Mutating a nanobody against a TrmB domain protein

Target, a transcription regulator TrmB N-terminal domain-containing protein from Thermoplasmata: MFTWIFGENPFVKVLDFMTDHLDYDYSVSDIAEYSEVSRPSVYRVLPALLEKGIIAKTREVGNSTMYKLDTGNSVVRQMLKFDFELSRLIAESEKVPQATVQKTSAKKNARPQTRHSGVATFS

Starting nanobody: QVQLQQSGGGLVQAGGSLRLSCAASGRTDSILSMGWFRQAPGKEREFVGGIQLRIGDITYADSVRGRFTISRDDAKATVYLQMNSLKPEDTAVYYCATNIRRYEGGRYTRVWIWGQGTQVTVSS

Computed backbone of the complex, before any changes:
Amino acid sequence: MFTWIFGENPFVKVLDFMTDHLDYDYSVSDIAEYSEVSRPSVYRVLPALLEKGIIAKTREVGNSTMYKLDTGNSVVRQMLKFDFELSRLIAESEKVPQATVQKTSAKKNARPQTRHSGVATFS
Amino acid sequence: QVQLQQSGGGLVQAGGSLRLSCAASGRTDSILSMGWFRQAPGKEREFVGGIQLRIGDITYADSVRGRFTISRDDAKATVYLQMNSLKPEDTAVYYCATNIRRYEGGRYTRVWIWGQGTQVTVSS
């Protein structure tokens, strides 16, 4: 929900991606691709996210450093609560909908991937 | 992608209890949160309670706090709404809804997926 409320700048786009995909770690290339931000822009915004403890380095894979949202950080947990509150307020304002059955031809078939880890949540 | 099947509604006397179920199927790994909403005749839809599945936080509307409880069964991909001490004012169509990540055209978006709704009627 962060791009919805704060706009489509690189910092917000990276933050929005990382909060929506907290189960995995990602390289700079992954972050750039999935947040639709240039690699130079990702390198520019990552230091602030690291300094604030919003993301953390997890591991090295070849020549790539991997990054993950730090859900142990209390600021991050408050951001996730805020995200939920925004999403439910939007849901509350929608008209009475019908369940939509959609098939999507997903490029790479769903979630961004890492080679290292994922934590199963509600599956 | 994700479908929701609700069950457990019906008619009950004031002071009684009901348990609503919302079972998710399909791409359940895309689910970020689950909410219960209700809409009484002639009224706007209102939030009842919800769970942020990523961190496990549960929130209730003030009108139901202390009377309603949300729980989950991850093995069944199911979320429950236990409704106790029901009042005539709780009469509504109850919807479960889930906020999901959806991959379209090389990017992720957010969408709400809604269950079919279930009638809860509380007689005085």
């Amino acid at each position: 929900m962060f791009t919805w409320i704060f706009g489509e700048n690189p910092f917000v786009k990276v933050l929005d991606f990382m909060t929506d995909h907290l189960d995995y770690d990602y390289s700079v290339s992954d972050i750039a691709e999935y947040s639709e931000v240039s690699r130079p822009s990702v390198y520019r915004v990552l230091p602030a996210l690291l300094e604030k403890g919003i993301i953390a380095k997890t591991r090295e894979v070849g020549n790539s450093t991997m990054y993950k949202l730090d859900t142990g950080n209390s600021v991050v947990r408050q951001m996730l609560k805020f995200d939920f509150e925004l999403s439910r307020l939007i849901a509350e304002s929608e008209k009475v909908p019908q369940a939509t059955v959609q098939k999507t031809s997903a490029k790479k078939n769903a979630r961004p991937q890492t080679r290292h880890s994922g934590v199963a949540t509600f599956s | 992608q994700v479908q929701l099947q609700q069950s457990g509604g019906g008619l009950v006397q004031a002071g009684g209890s009901l348990r609503l179920s919302c079972a998710a199927s399909g791409r359940t790994d895309s689910i970020l949160s689950m909410g219960w909403f209700r809409q009484a005749p002639g009224k706007e839809r209102e939030f009842v309670g919800g769970i942020q599945l990523r961190i496990g936080d549960i929130t209730y509307a003030d009108s139901v706090r202390g009377r309603f409880t949300i729980s989950r069964d991850d093995a069944k991909a199911t979320v429950y709404l236990q409704m106790n001490s029901l009042k005539p004012e709780d009469t509504a169509v109850y919807y479960c809804a889930t906020n999901i990540r959806r991959y379209e055209g090389g990017r992720y978006t957010r969408v709400w997926i809604w269950g079919q709704g279930t009638q809860v009627t509380v007689s005085s």

The site is largely helical, spanning the target's Asp20 region and its stretch from Arg77 to Glu94. Numbering runs sequentially along each chain, without an antibody scheme. All structures and binding outcomes here are computed, not measured. Each step mutates the parent sequence, the best nanobody so far, and is compared with it.

Problem 1. What does R102K/Y108I, in CDR3, do?

Solution. Predicted affinity is lower. Binder Tyr108 rests against target His21, Arg111 and Pro112, whereas isoleucine only grazes target Tyr34, and the pose moves. Position 102 holds no stable contact either way, so the lost ring is the likelier cause. The parent stays.

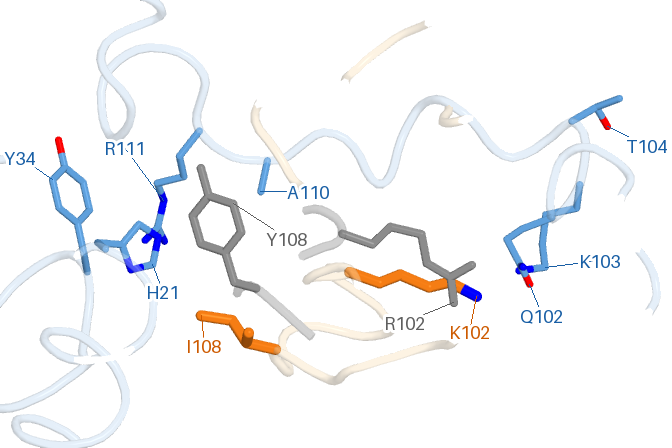
R102K/Y108I near target His21, Tyr34 and Arg111, with old side chains gray, new ones orange and target residues blue. Only one of the repeated predictions is pictured each time, with dashes for its possible hydrogen bonds; only those that persist from model to model count as bonds in the text.

Problem 2. How does G50S/R101Y, in CDR2 and CDR3, fare?

Solution. It comes out far behind in the prediction and is dropped. Binder Ser50 presses on target Phe84, which glycine only brushes, while binder Phe47 loses that ring as the pose changes. Binder Tyr101 hydrogen-bonds to target Asp20 and Lys103 but gives up arginine's contact with His21. Crowding at Phe84 is plausible, though this pair cannot establish it.

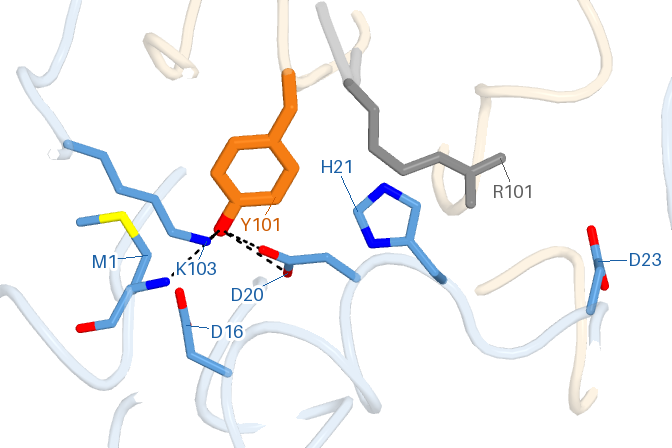
R101Y beside target Asp20, His21 and Lys103.

Problem 3. What follows from T59S/E104D, in CDR2 and CDR3?

Solution. Computed binding is about level, so the parent stands. Binder residue 59 still skims target Phe84 and Glu85, and shortening residue 104 removes only a faint touch on target Thr104. The nanobody repositions, but neither original side chain seems to contribute much.

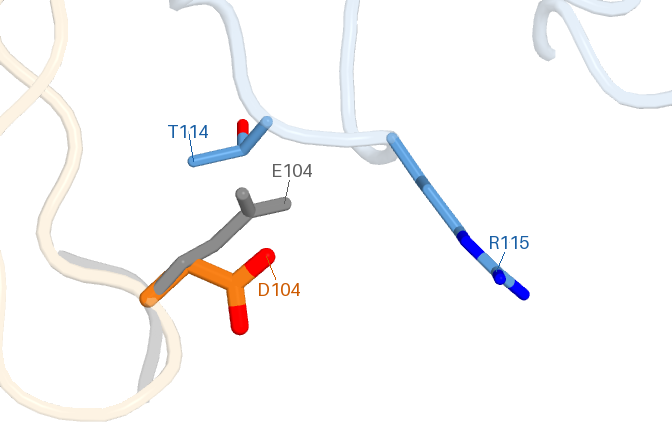
E104D near target Thr114 and Arg115, with the old binder overlaid on the new pose.

Problem 4. What about D29S/R102V, in CDR1 and CDR3?

Solution. The prediction hardly changes, and neither is kept. Binder Asp29 loses its salt bridge to target Arg111, and position 102 remains unengaged. In the altered pose, binder Thr28 and Ala77 reach target Thr121 and binder Trp112 meets Arg88, perhaps compensating.

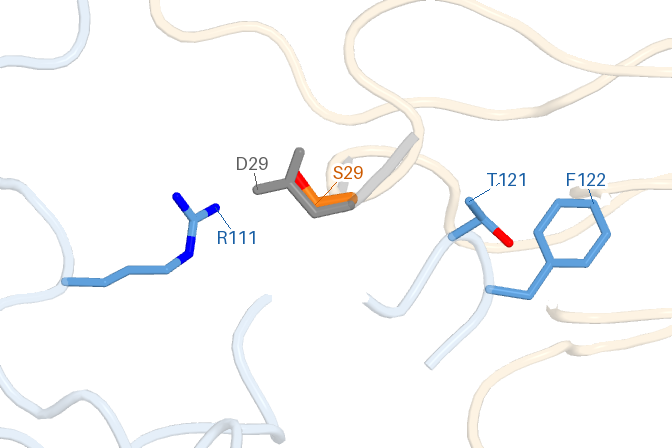
D29S with target Arg111, Thr121 and Phe122.

Problem 5. What does R101Y do alone?

Solution. Predicted affinity holds roughly steady, and the parent remains. Tyrosine lies against target Asp20 and His21 as arginine does, minus the hydrogen bond to Asp20's backbone, while binder CDR1 adds contacts. The loss in step 2 therefore probably comes from G50S, alone or in combination.

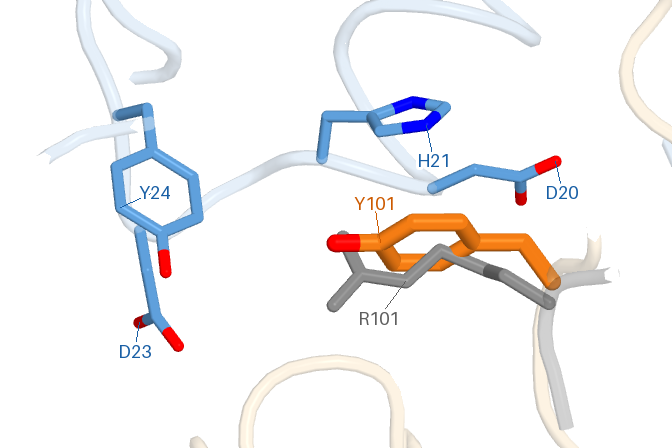
R101Y against target Asp20 and His21.

Problem 6. How does G50R/Y108F, in CDR2 and CDR3, compare?

Solution. It is far less likely to bind, by the model, and is discarded. No reliable placement emerges, so new contacts cannot be read. Position 108 loses just a hydroxyl, while position 50 gains a long, charged chain beside target Phe84, making it the stronger suspect.

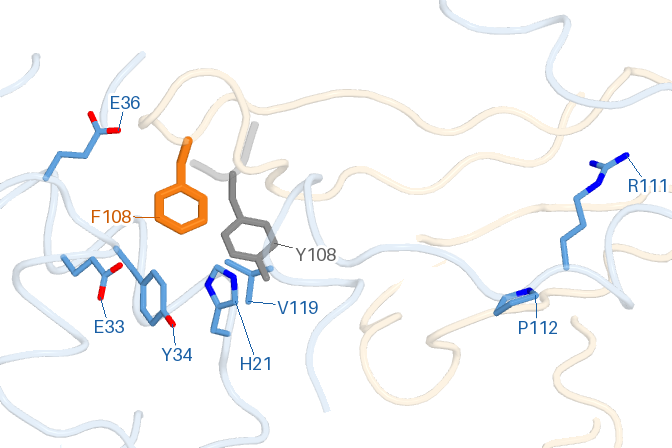
Y108F with target His21, Tyr34 and Arg111.

Problem 7. What is the effect of Y103R in CDR3?

Solution. The prediction is essentially a tie, leaving the parent in place. Binder Tyr103 scarcely reaches target Ala110; arginine, in a shifted pose, pairs with target Glu33 and leans on Tyr34. A salt bridge may repay little more than the cost of stripping water from its charges.

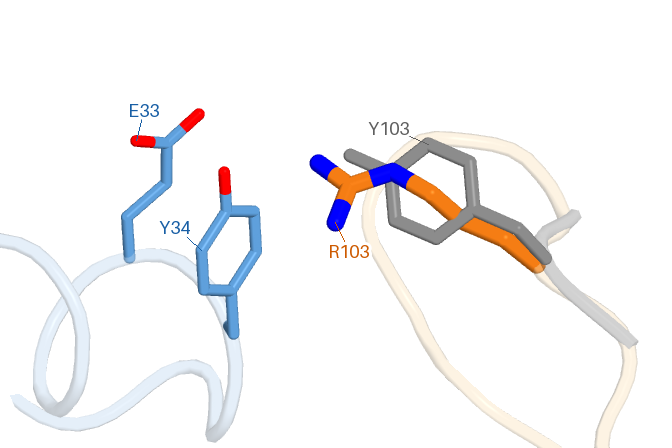
Y103R by target Glu33 and Tyr34, with the old binder overlaid on the new pose.

Problem 8. What happens with R101P/Y108W in CDR3?

Solution. Computed binding goes up, and this becomes the parent sequence. Binder Pro101 stays against target Asp20 and His21 without arginine's hydrogen bond. Binder Trp108 keeps His21 and trades Arg111 and Pro112 for a hydrogen bond to target Tyr34's backbone. Binder Leu32 also meets Asp20, and binder Tyr103 bonds to Glu36. Proline may stiffen the loop while tryptophan anchors it, but their shares cannot be separated.

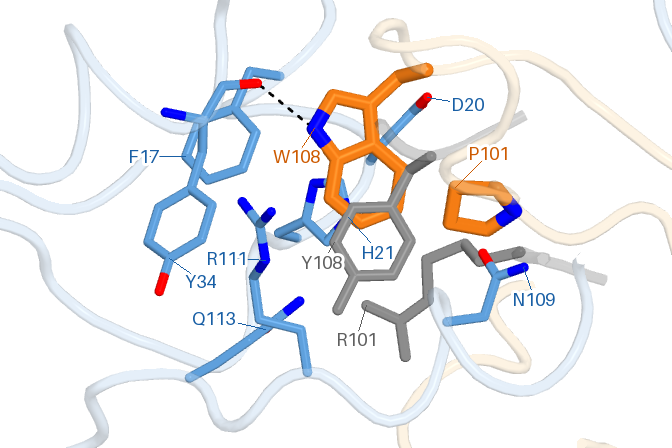
R101P/Y108W around target Asp20, His21 and Tyr34.

Problem 9. What does Q52D in CDR2 bring?

Solution. It brings a predicted gain and is carried forward. Binder Gln52 only brushes target Leu80 and Phe84 in this parent, whereas aspartate sits against Phe84. Binder Arg54 gains a hydrogen bond to Leu80's backbone, and binder Asp29 one to Thr121. An acid is no obvious partner for a phenyl ring, so the shorter chain may simply fit better.

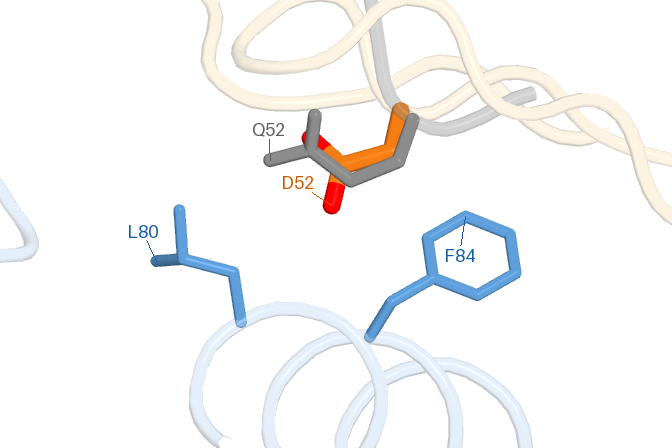
Q52D next to target Leu80 and Phe84.

Problem 10. Where does D29Y/P101Y, in CDR1 and CDR3, land?

Solution. It lands behind in the prediction and is set aside. Binder Asp29 now hydrogen-bonds with target Tyr24, Thr121 and Phe122; tyrosine abandons these and just grazes Gln113. Binder Tyr101 retains target Asp20 and His21, but the pose moves, parting binder Tyr103 from Glu36 and binder Ile55 from Lys81. Bulk at 29 or lost rigidity at 101 could be responsible.

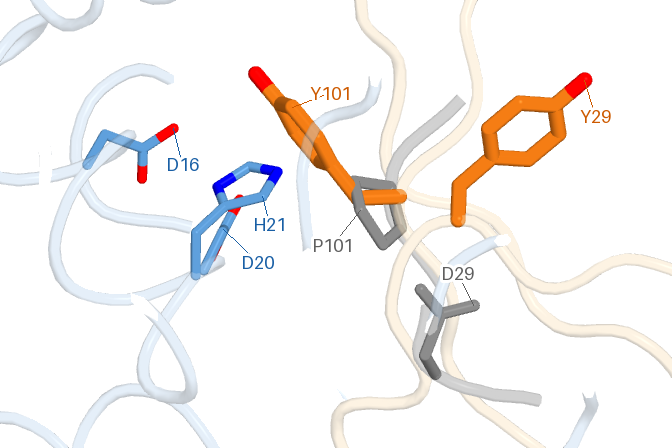
D29Y/P101Y near target Asp20 and His21, with the old binder overlaid on the new pose.

Problem 11. What does R107L in CDR3 change?

Solution. Predicted affinity is much the same, so arginine stays. Its salt bridge to target Glu8 gives way to leucine resting on Thr3 and Glu8, suggesting that the charge is dispensable.

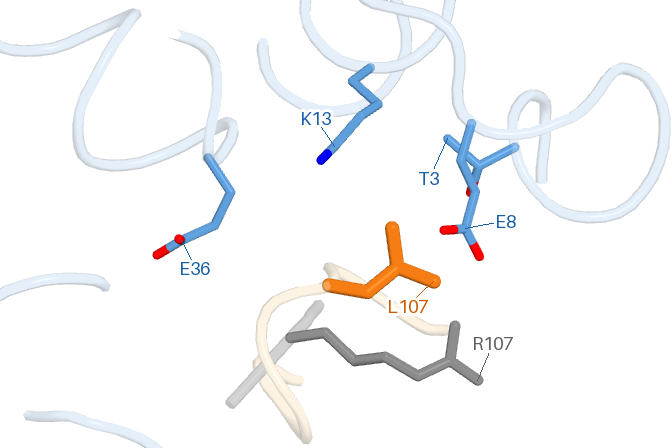
R107L near target Thr3 and Glu8.

Problem 12. How does S33K/G50K, in CDR1 and CDR2, perform?

Solution. A large predicted loss rules it out, and the model finds no dependable arrangement. Binder Ser33 and Gly50 both border target Phe84, where long, charged lysines probably cannot fit. Every variant enlarging Gly50 fares badly in the prediction, although each carries another mutation.

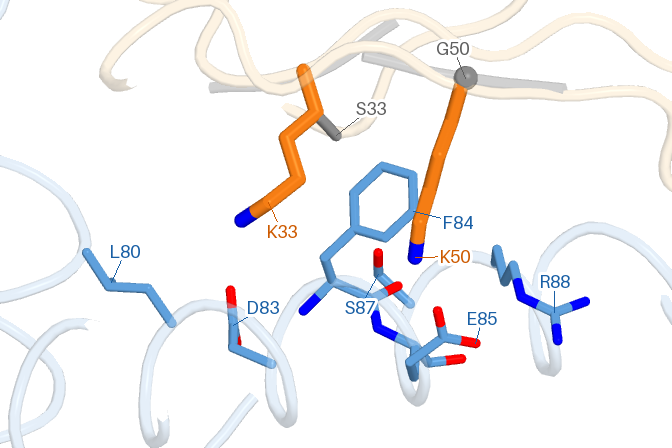
S33K/G50K overlaid on the parent's pose, near target Leu80, Phe84 and Arg88.

Problem 13. What comes of D29S/D57Y, in CDR1 and CDR2?

Solution. It comes out ahead in the prediction and becomes the parent. Binder Tyr57 replaces a salt bridge to target Lys81 with packing against Lys81 and Phe84 and a hydrogen bond to Glu85. Binder Ser29 exchanges aspartate's partners for a hydrogen bond to target Asp23, an acid that aspartate would tend to repel. Binder Thr59 settles onto Phe84, and binder Arg54 switches its backbone bond from Leu80 to Thr19. Better burial of Phe84 is an appealing explanation, but neither mutation is isolated.

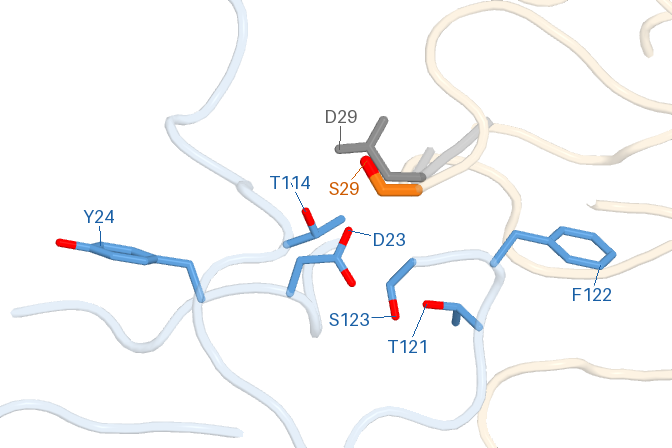
D29S with target Asp23, Tyr24 and Thr121.

Problem 14. What results from R54S in CDR2?

Solution. Computed binding drops sharply, so Arg54 is retained. This binder arginine forms salt bridges with target Asp20 and Asp83, bonds to Thr19's backbone and lies along Leu22 and Leu80. Serine, short and neutral, only skims the leucines and Thr121. Reach and charge both appear to matter.

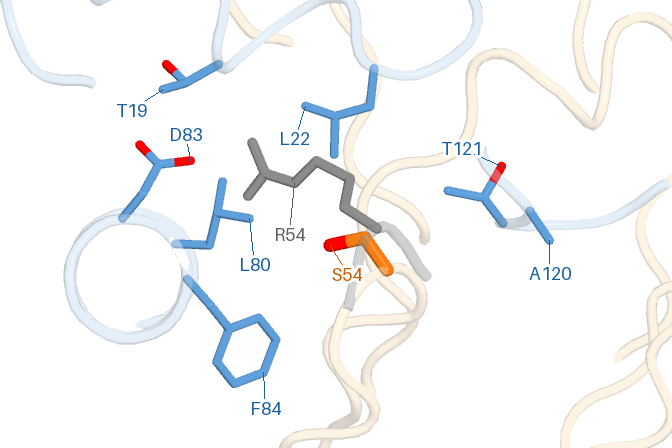
R54S among target Thr19, Leu22, Leu80 and Asp83.

Problem 15. And L53Y/R54K, in CDR2?

Solution. Predicted affinity falls, and the parent stays. Binder Lys54 preserves arginine's partners, including target Asp20 and Asp83, and position 53 has no lasting contact before or after. The contacts do not explain the loss. Arginine's broader charged group may bridge the acids better, or Tyr53 may disturb the loop.

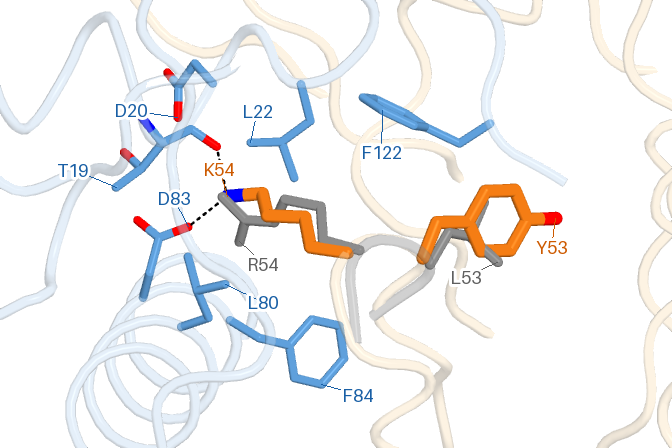
L53Y/R54K near target Thr19, Asp20 and Asp83.

The best design, from step 13, carries D29S/Q52D/D57Y/R101P/Y108W. It has a confidently modelled interface and is far ahead of the start in the prediction.

Final nanobody: QVQLQQSGGGLVQAGGSLRLSCAASGRTSSILSMGWFRQAPGKEREFVGGIDLRIGYITYADSVRGRFTISRDDAKATVYLQMNSLKPEDTAVYYCATNIPRYEGGRWTRVWIWGQGTQVTVSS

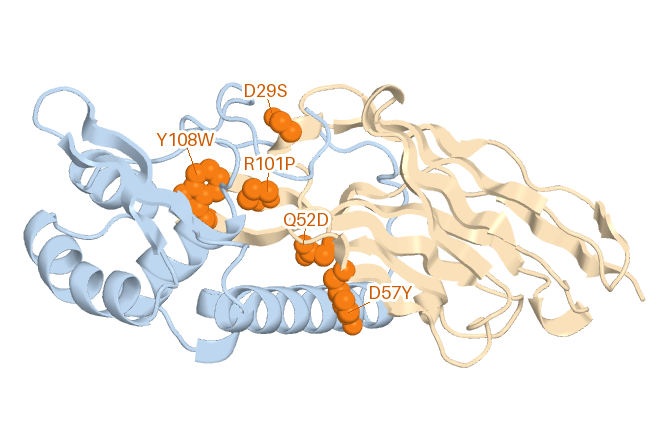
The final complex, with the target pale blue, the binder pale orange and mutated side chains as orange spheres.

Against this target, the predictions favor arginine at binder position 54, reaching between target Asp20 and Asp83, with binder Arg110 engaging the same acids. Around target Phe84 they favor small binder residues (Ser33, Gly50, Asp52) alongside aromatic Phe47 and Tyr57. Target His21 suits binder Trp108 together with Pro101, and target Asp23 accommodates a small polar residue at binder position 29. Binder Phe37, Arg45, Trp112 and Trp114 cover the target from Ser87 to Glu94, though they go untested.

The predictions argue against enlarging binder Gly50, shortening Arg54 and, less certainly, removing the ring at 108 or placing bulk at 29. Adding or removing salt bridges at binder positions 103 and 107 makes little computed difference.